Q: The target is a PsbP C-terminal domain-containing protein from Elizabethkingia: MKKLLFTAALVLSVGAFAQKNITKTVGVPFEISYPDSFKQVEGEQENVVFQIFDQPNDFTLYIIQDPIEDWRETPLFGSAEDVIKHYNSTAIESLERNSALKIGDIRNEVKNGMQYAYQNFEGDYKYTDYDDNGKEQTKFSKYAYVTVGIKTAKSTYSVYSFCPVKDKAKFEKIFKTVVASIKEK

The starting design is a 64-residue minibinder: MSAEEAIASAEAAVGEDDVESAEVVDEDDDDDITVEVTRKDGERYLFEYFEFKPFPVSKIRLLR

The predicted pose of the binder on its target:
């Protein structure tokens, strides 16, 4: 006599833990919301004011701030496009040493008195890894880079993010939601 | 990132026509490079380029 096994209960239990957003306000120059699958990590430089990482998916997003008040009479960046040209050109130059990139056009937008400049690019990232015997190995990972420069009355921001290229569509939705949630203090 | 690339990036950020001088003032074994740019109006900037996976990041400071 065969016993019926109910494995659906385990699957339903896992499905009951829906993703939620975390809203961060303390220790950042804005309010921002992001999925709770991300963990906030310490920024490596002081101008990286916000950094999150989703380790299982290999999703990264971080925000660089250049407050306008730090520039006396002549602001360094005149537009959101100037912001991403600076930060993205250094990244592109570094990546192009190792692989050809597919570089998207810059798309500008003004919304609620704030300037936005979007640019995506993708290509291989070369890195050094080590096997179990400590032998050096060259490895490549194909990433999609999803970025926006933002200029407000108070500051400029570079929002920089990347993911495995296969997950670009999913990650781009997350990126847009996170960016839309940014409220300057 | 090479010294030449860091200088070019810093000059472009300041505005190439406005640059009086640009030079590497620090470079270490981790590929971190520091460029000082002096603008024709006398303002001075320090561009610190750092290795980030998978790309370098910069920090920009206005020097006194």
């Amino acid at each position: 006599m065969k016993k019926l096994l109910f494995t659906a209960a385990l699957v339903l239990s896992v499905g009951a833990f829906a993703q939620k957003n975390i809203t961060k306000t303390v220790g950042v120059p804005f309010e921002i919301s992001y999925p709770d699958s991300f963990k906030q990590v310490e920024g490596e430089q002081e101008n990286v004011v916000f950094q999150i990482f989703d380790q299982p998916n290999d999703f990264t997003l971080y925000i660089i701030q250049d407050p306008i008040e730090d520039w006396r009479e002549t602001p360094l960046f005149g537009s959101a496009e100037d912001v991403i040209k600076h930060y993205n050109s250094t990244a592109i130059e570094s990546l192009e040493r190792n692989s050809a990139l597919k570089i998207g056009d810059i798309r500008n937008e003004v919304k609620n008195g704030m300037q936005y400049a979007y640019q995506n690019f993708e290509g291989d990232y070369k890195y050094t890894d080590y096997d179990d015997n400590g032998k050096e190995q060259t490895k490549f990972s194909k990433y999609a880079y999803v970025t926006v420069g933002i200029k407000t009355a108070k500051s400029t921001y570079s929002v920089y993010s990347f993911c495995p290229v296969k997950d670009k569509a999913k990650f781009e939705k997350i990126f847009k939601t996170v960016v839309a949630s940014i409220k300057e203090k | 990132m090479s010294a030449e690339e860091a200088i070019a990036s810093a000059e472009a950020a300041v505005g190439e026509d406005d640059v009086e001088s640009a030079e590497v003032v620090d470079e270490d074994d981790d590929d971190d490079i520091t460029v000082e740019v002096t603008r024709k109006d006398g303002e001075r900037y320090l561009f610190e380029y750092f290795e980030f996976k998978p790309f370098p990041v910069s920090k920009i400071r206005l020097l006194r």

Where do they meet?

A: Mainly along the binder's strands 3 and 4, the loop between them, and helix 1. The target offers strand residues such as Y62, I64, Y125 and Y160, a helix running through H86, T90 and E93, a polar loop around E46, and a greasy loop patch at L76 and F77. Every structure and binding change here comes from a computed prediction, not a measurement.

Q: What happens with K53G, P54G and I60F together?

A: In the binder's loop, K53 lies against target Y125, and P54 against target Y125, Y145 and F162. On strand 4, I60 meets target L76, F77 and H86. The mutant is predicted to diminish binding, so the start remains the working design. It cannot be placed reliably on the target. The glycines may loosen the loop or the phenylalanine may crowd its site, but their effects are not separated.

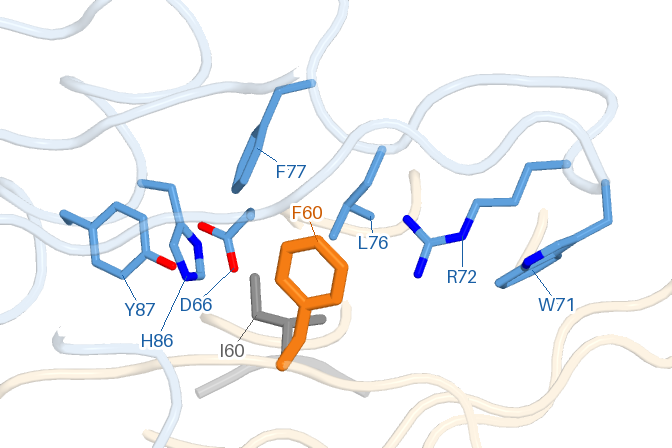
I60F is shown with the old side chain gray, the new one orange, and target residues including L76, F77 and H86 blue. Each close-up shows one of several predicted models, with close polar atoms joined by dashes; only those that persist from model to model count as bonds in the text.

Q: And A13W, in helix 1?

A: The alanine rests on target H86. Tryptophan is predicted to diminish binding sharply and is dropped. No dependable binding arrangement emerges, perhaps because the helix sits too close to the target to admit a large ring.

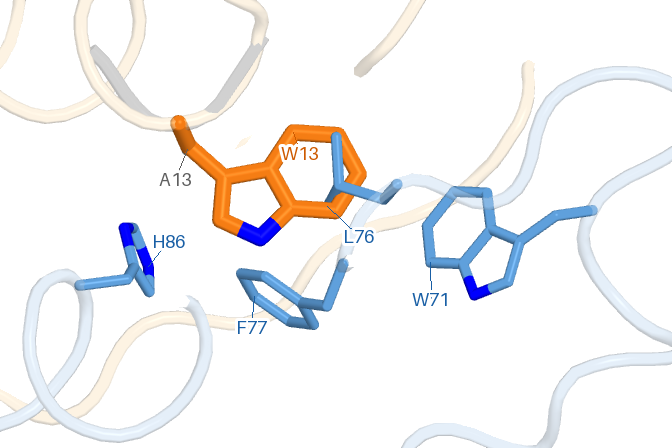
A13W is laid onto the earlier design's pose, beside target W71, L76, F77 and H86.

Q: What about K53P?

A: This is the loop lysine touching target Y125. Proline is predicted to boost binding, and the mutant becomes the working design. It still touches Y125, although binder I60 loses target H86 and binder L62 loses target W71. Proline restricts the backbone, so it may hold the loop in a suitable shape.

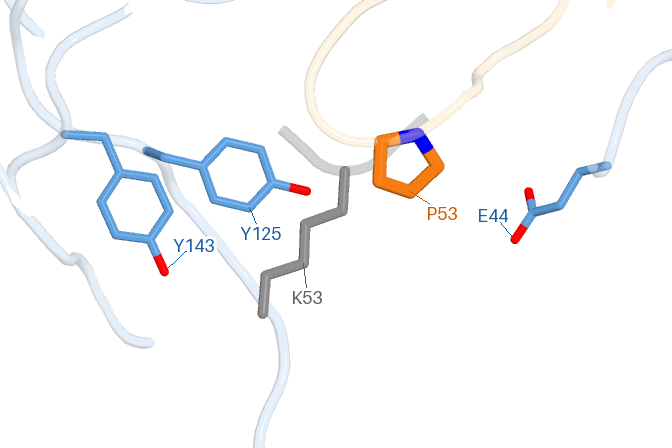
K53P appears with target E44, Y125 and Y143.

Q: How does F55Y fare?

A: F55, on strand 4, now only grazes target Y62 and Y160. The replacement is predicted to diminish binding, so phenylalanine stays. Tyrosine settles against target Y62, A91 and Y160, but binder Y45 and F47 lose target L76. Accommodating a hydroxyl here may cost packing elsewhere.

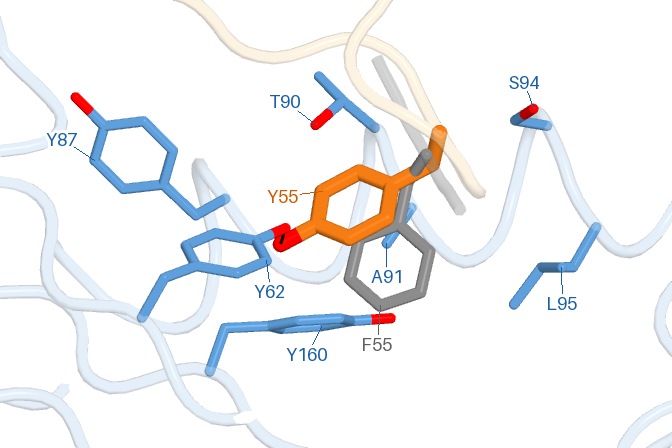
F55Y is shown among target residues including Y62, A91 and Y160.

Q: What does V57A do?

A: This strand 4 valine has no consistent target partner in the working design. Alanine is predicted to diminish binding and is not kept. It just brushes target Y62, which explains little. Valine favors strand geometry more than alanine does, so its role may be structural.

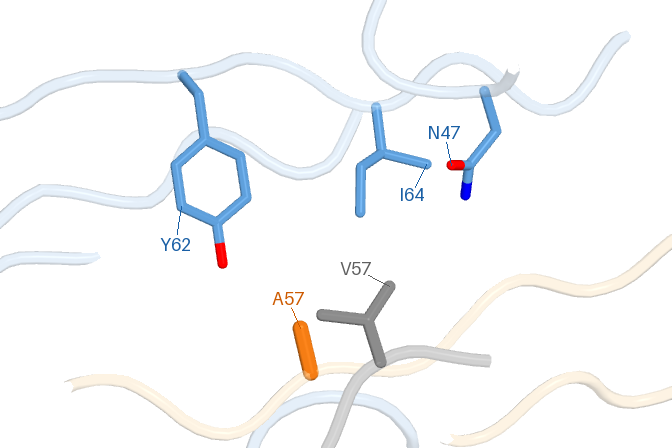
V57A appears beside target N47, Y62 and I64.

Q: Suppose F52W, F55I and R64M come together?

A: The old contacts are all light: strand 3's F52 with target Q45, F55 with target Y62 and Y160, and the terminal R64 with target E69 and D70. The combination is predicted to diminish binding and is set aside. The tryptophan presses on target Y62, the isoleucine meets target A91 and Y160, and the methionine skims target R72. These contacts do not explain the decline, and no single replacement can be blamed.

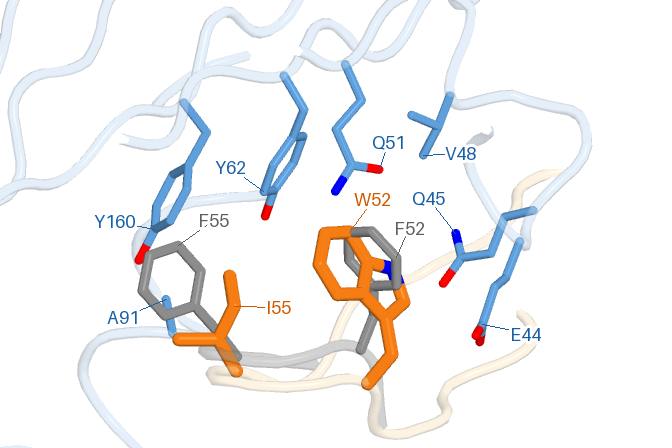
F55I and F52W are shown with target residues including Q45, Y62, A91 and Y160.

Q: What comes of S9N?

A: The helix 1 serine lightly touches target H86 and T90. Binding is predicted to stay about the same, and serine is retained. Asparagine hydrogen-bonds to target H86 and S89 and leans on T90, while binder Y49 loses H86. The new bonds may merely repay the cost of taking polar groups out of water.

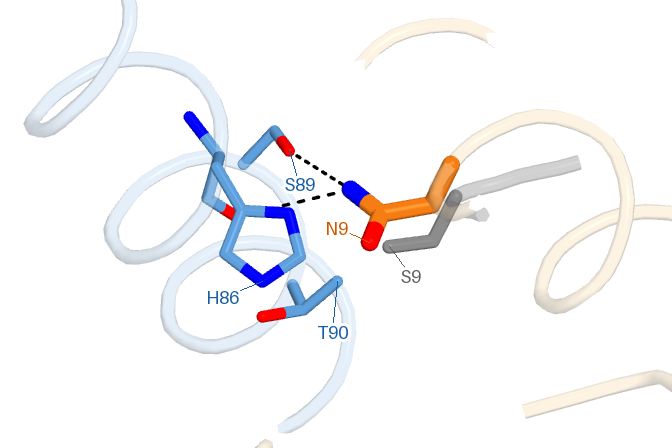
S9N appears with target H86, S89 and T90.

Q: And I60T?

A: The isoleucine sits against target L76 and F77. Threonine is predicted to diminish binding and is discarded. The mutant's position on the target is uncertain, but a smaller, polar side chain would plausibly cover this oily patch poorly.

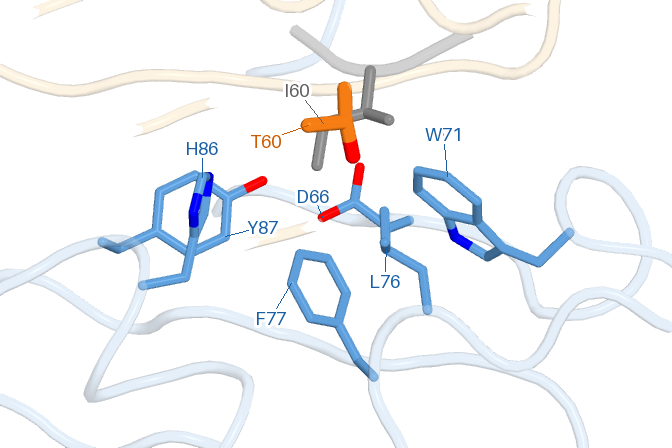
I60T is shown near target residues including L76, F77 and H86.

Q: What about P54G by itself?

A: That loop proline nestles among target Y125, Y145 and F162. Its replacement is predicted to diminish binding, so proline stays. Glycine hardly reaches those rings, and binder Y45 and F47 lose target L76. Proline probably supplies both a nonpolar surface and loop stiffness.

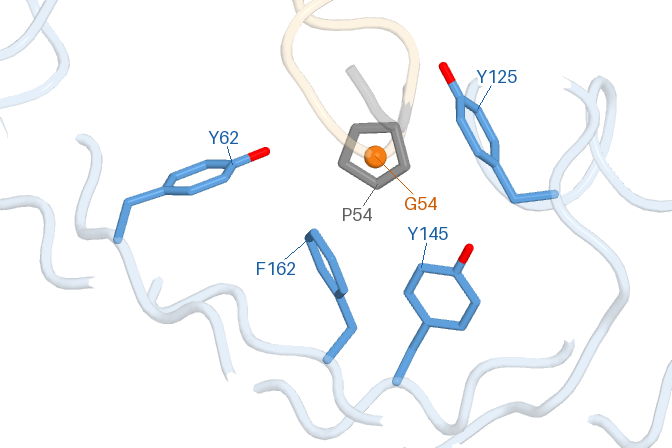
P54G appears with target Y62, Y125, Y145 and F162.

Q: How does K59L turn out?

A: On strand 4, the lysine lies along target E46 and N47 and forms a salt bridge with E46. Leucine is predicted to diminish binding and is not carried forward. The binder shifts, putting leucine against target Q45, N47, V48 and I64, while binder F47 leaves target L76 and H86. The lost charge pair may help keep the strand aligned.

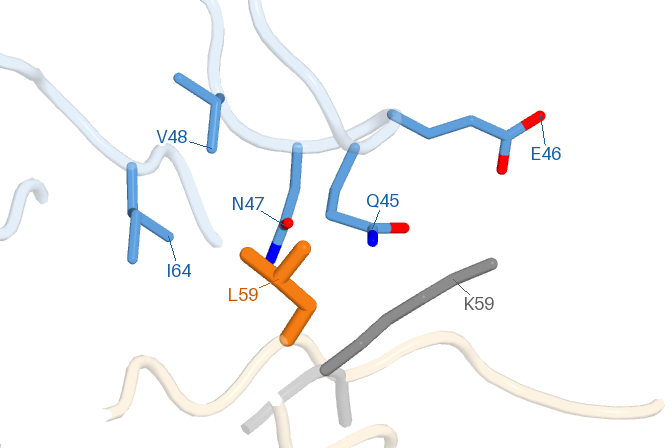
K59L is shown with target Q45, E46, N47, V48 and I64.

Q: What happens with I60Y?

A: The isoleucine's partners are still target L76 and F77. This mutant is predicted to diminish binding greatly, leaving the working design as it is. Its placement is too uncertain to read contacts from. Taken with threonine, it suggests that the site prefers a nonpolar side chain of moderate size.

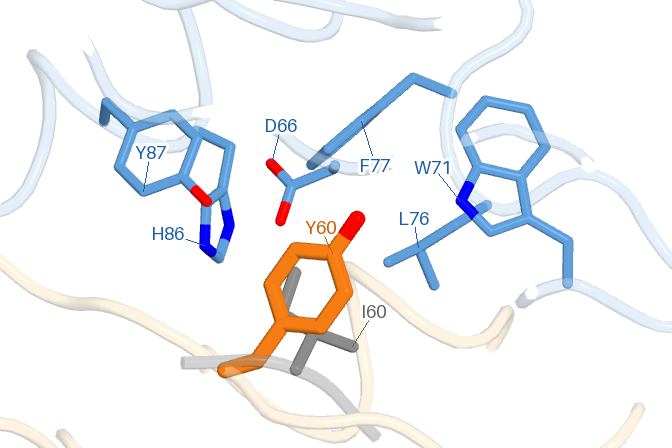
I60Y appears among target residues including W71, L76, F77 and Y87.

Q: And E5Q?

A: This helix 1 glutamate sits near target E93, another negative charge. The prediction is for essentially unchanged binding, so the replacement is not adopted. Glutamine grazes E93, binder S9 gains a hydrogen bond to target H86, and binder R39 approaches the similarly charged target R72. Removing the repulsion at position 5 seems insufficient by itself.

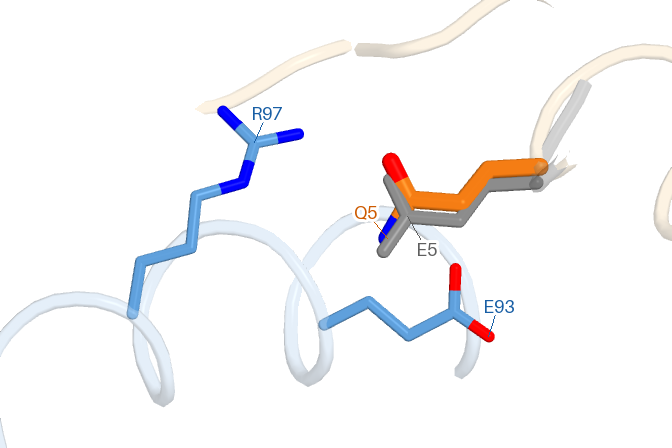
E5Q is shown beside target E93 and R97.

Q: What does F50L do?

A: The strand 3 phenylalanine rests on target Q45. Leucine is predicted to diminish binding and is dropped. It keeps that contact, but binder F47 and I60 lose target L76, and binder Y49 loses target H86. A flat ring here may help seat the whole sheet.

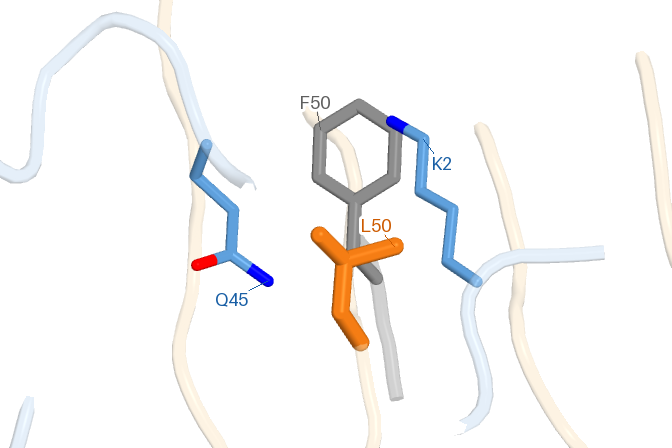
F50L appears with target K2 and Q45.

Q: How about E5K, E43L and F50Y together?

A: Binder E5 is near target E93, E43 on strand 3 has no stable partner, and F50 touches target Q45. Together the replacements are predicted to boost binding, and all three enter the working design. Lysine forms a salt bridge with target E93, leucine meets target E69 and R72, and tyrosine stays on Q45. Turning repulsion into attraction may help, as may the added packing, but neither is isolated.

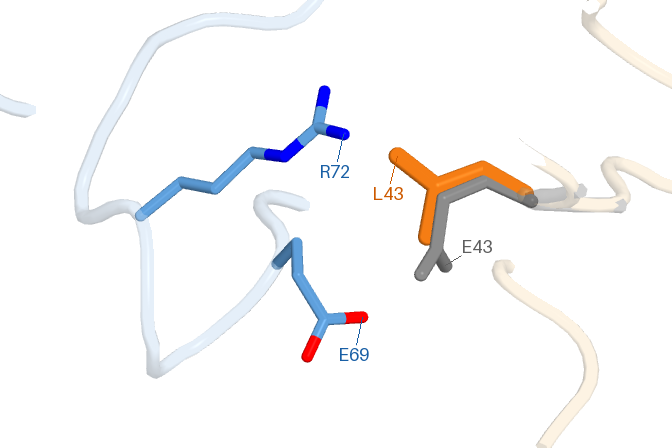
E43L is shown with target E69 and R72, the old binder laid onto the new pose.

Q: What follows from R61D?

A: The strand 4 arginine skims target E46 and P67. Aspartate is predicted to diminish binding, so arginine remains. The new residue finds no lasting contact, the binder moves, and its L43 loses target E69. A negative charge may be unwelcome near the acidic target E46.

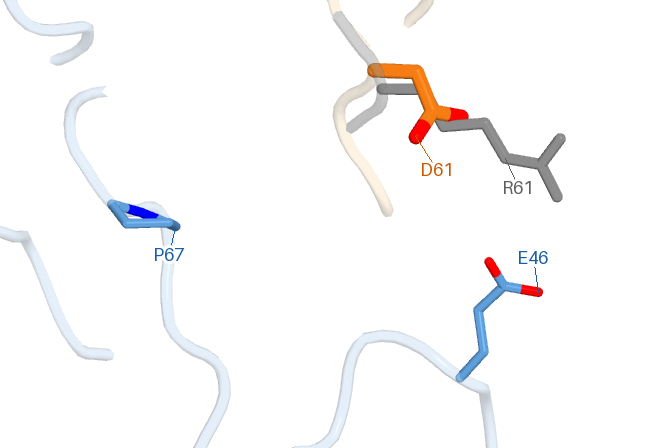
R61D appears with target E46 and P67.

Q: And A13I?

A: In the working design, this alanine touches target F77. Isoleucine is predicted to diminish binding steeply and is rejected. As with tryptophan, no trustworthy placement results, which again suggests little room beneath helix 1.

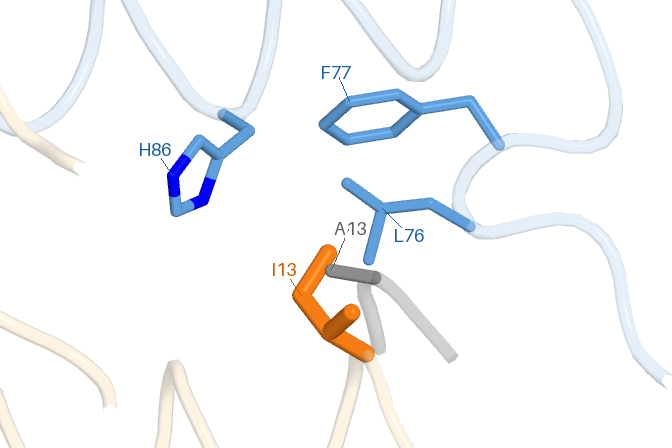
A13I is shown beside target L76, F77 and H86.

Q: What about Y50W?

A: The tyrosine lies on target Q45. Tryptophan is predicted to leave binding much as it is, and tyrosine stays. The larger ring also lies on Q45. Given the result with leucine, an aromatic face may matter more than which ring provides it.

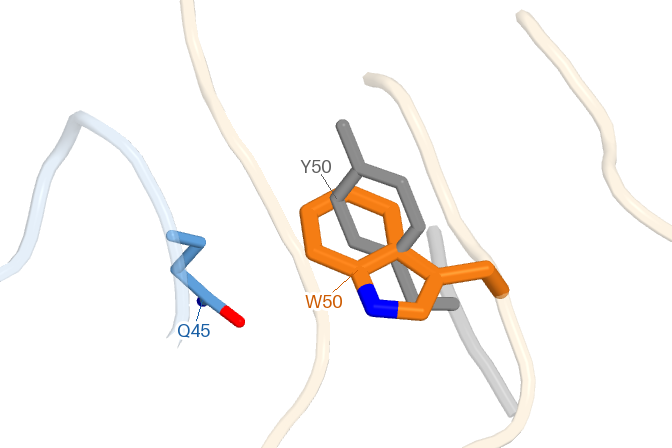
Y50W appears with target Q45.

Q: How does F52L fare?

A: At this stage the strand 3 phenylalanine has no regular contact with the target. Leucine is predicted to boost binding greatly and joins the working design. It tucks against target V48 and Y62 as the binder shifts. Binder F47 regains target L76 and binder L43 trades target E69 for T74, though binder A13 loses target F77. The smaller, branched side chain probably fits a nonpolar recess that suits the ring less well, letting the sheet reseat.

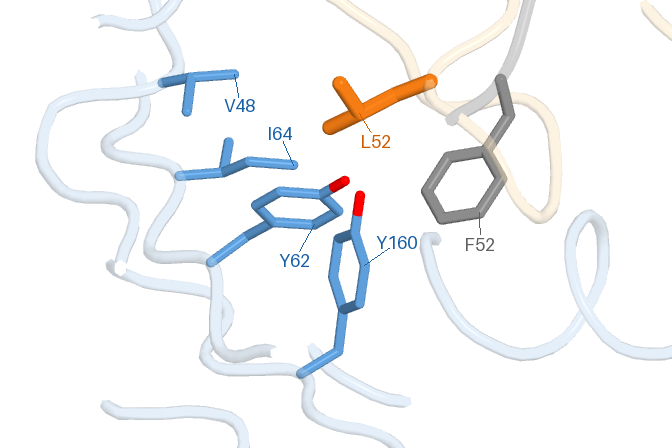
F52L is shown with target V48, Y62, I64 and Y160, the old binder laid onto the new pose.

Q: Which design comes out best overall?

A: The one carrying E5K, E43L, F50Y, F52L and K53P. It is predicted to bind far better than the start, and its interface is modelled with confidence.

Its sequence is: MSAEKAIASAEAAVGEDDVESAEVVDEDDDDDITVEVTRKDGLRYLFEYYELPPFPVSKIRLLR

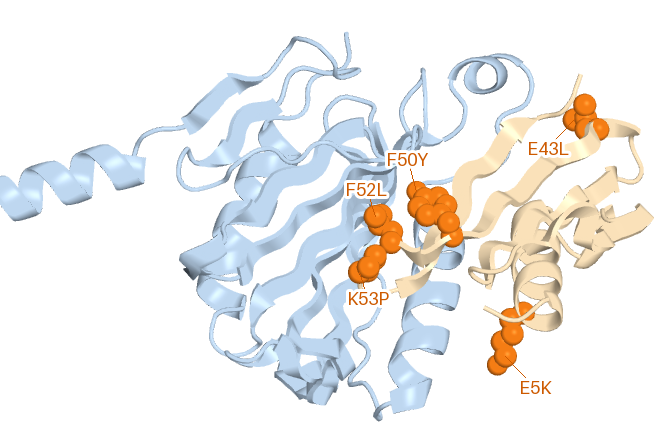
The whole final complex is shown with the target pale blue, the binder pale orange, and side chains that differ from the start as orange spheres.

Q: So what does this target want from a binder?

A: The predictions favor closely fitted nonpolar side chains along strands 3 and 4. Binder L52 sits on target V48 and Y62, binder V57 on target I64, and binder I60 on target L76 and F77, with binder Y45 and F47 also covering L76. Position 55 does better with phenylalanine than tyrosine, beside target A91 and Y160. In the connecting loop, prolines are favored at 53 and 54, the latter against target Y125 and F162.

Around that core, the predictions favor a ring at binder position 50 over target Q45, and lysine at 59 paired with target E46. Binder S58 hydrogen-bonds to target N47 and H86, though no mutant tests it. Binder K5, opposite target E93, and binder L43 are supported only as part of a combination.

They disfavor bulk at binder position 13, a polar or oversized residue at 60, glycine at 54, alanine at 57 and aspartate at 61. Extra contacts at one position are a poor guide, since several mutants gain them while losing packing on target L76 and are predicted to bind less well.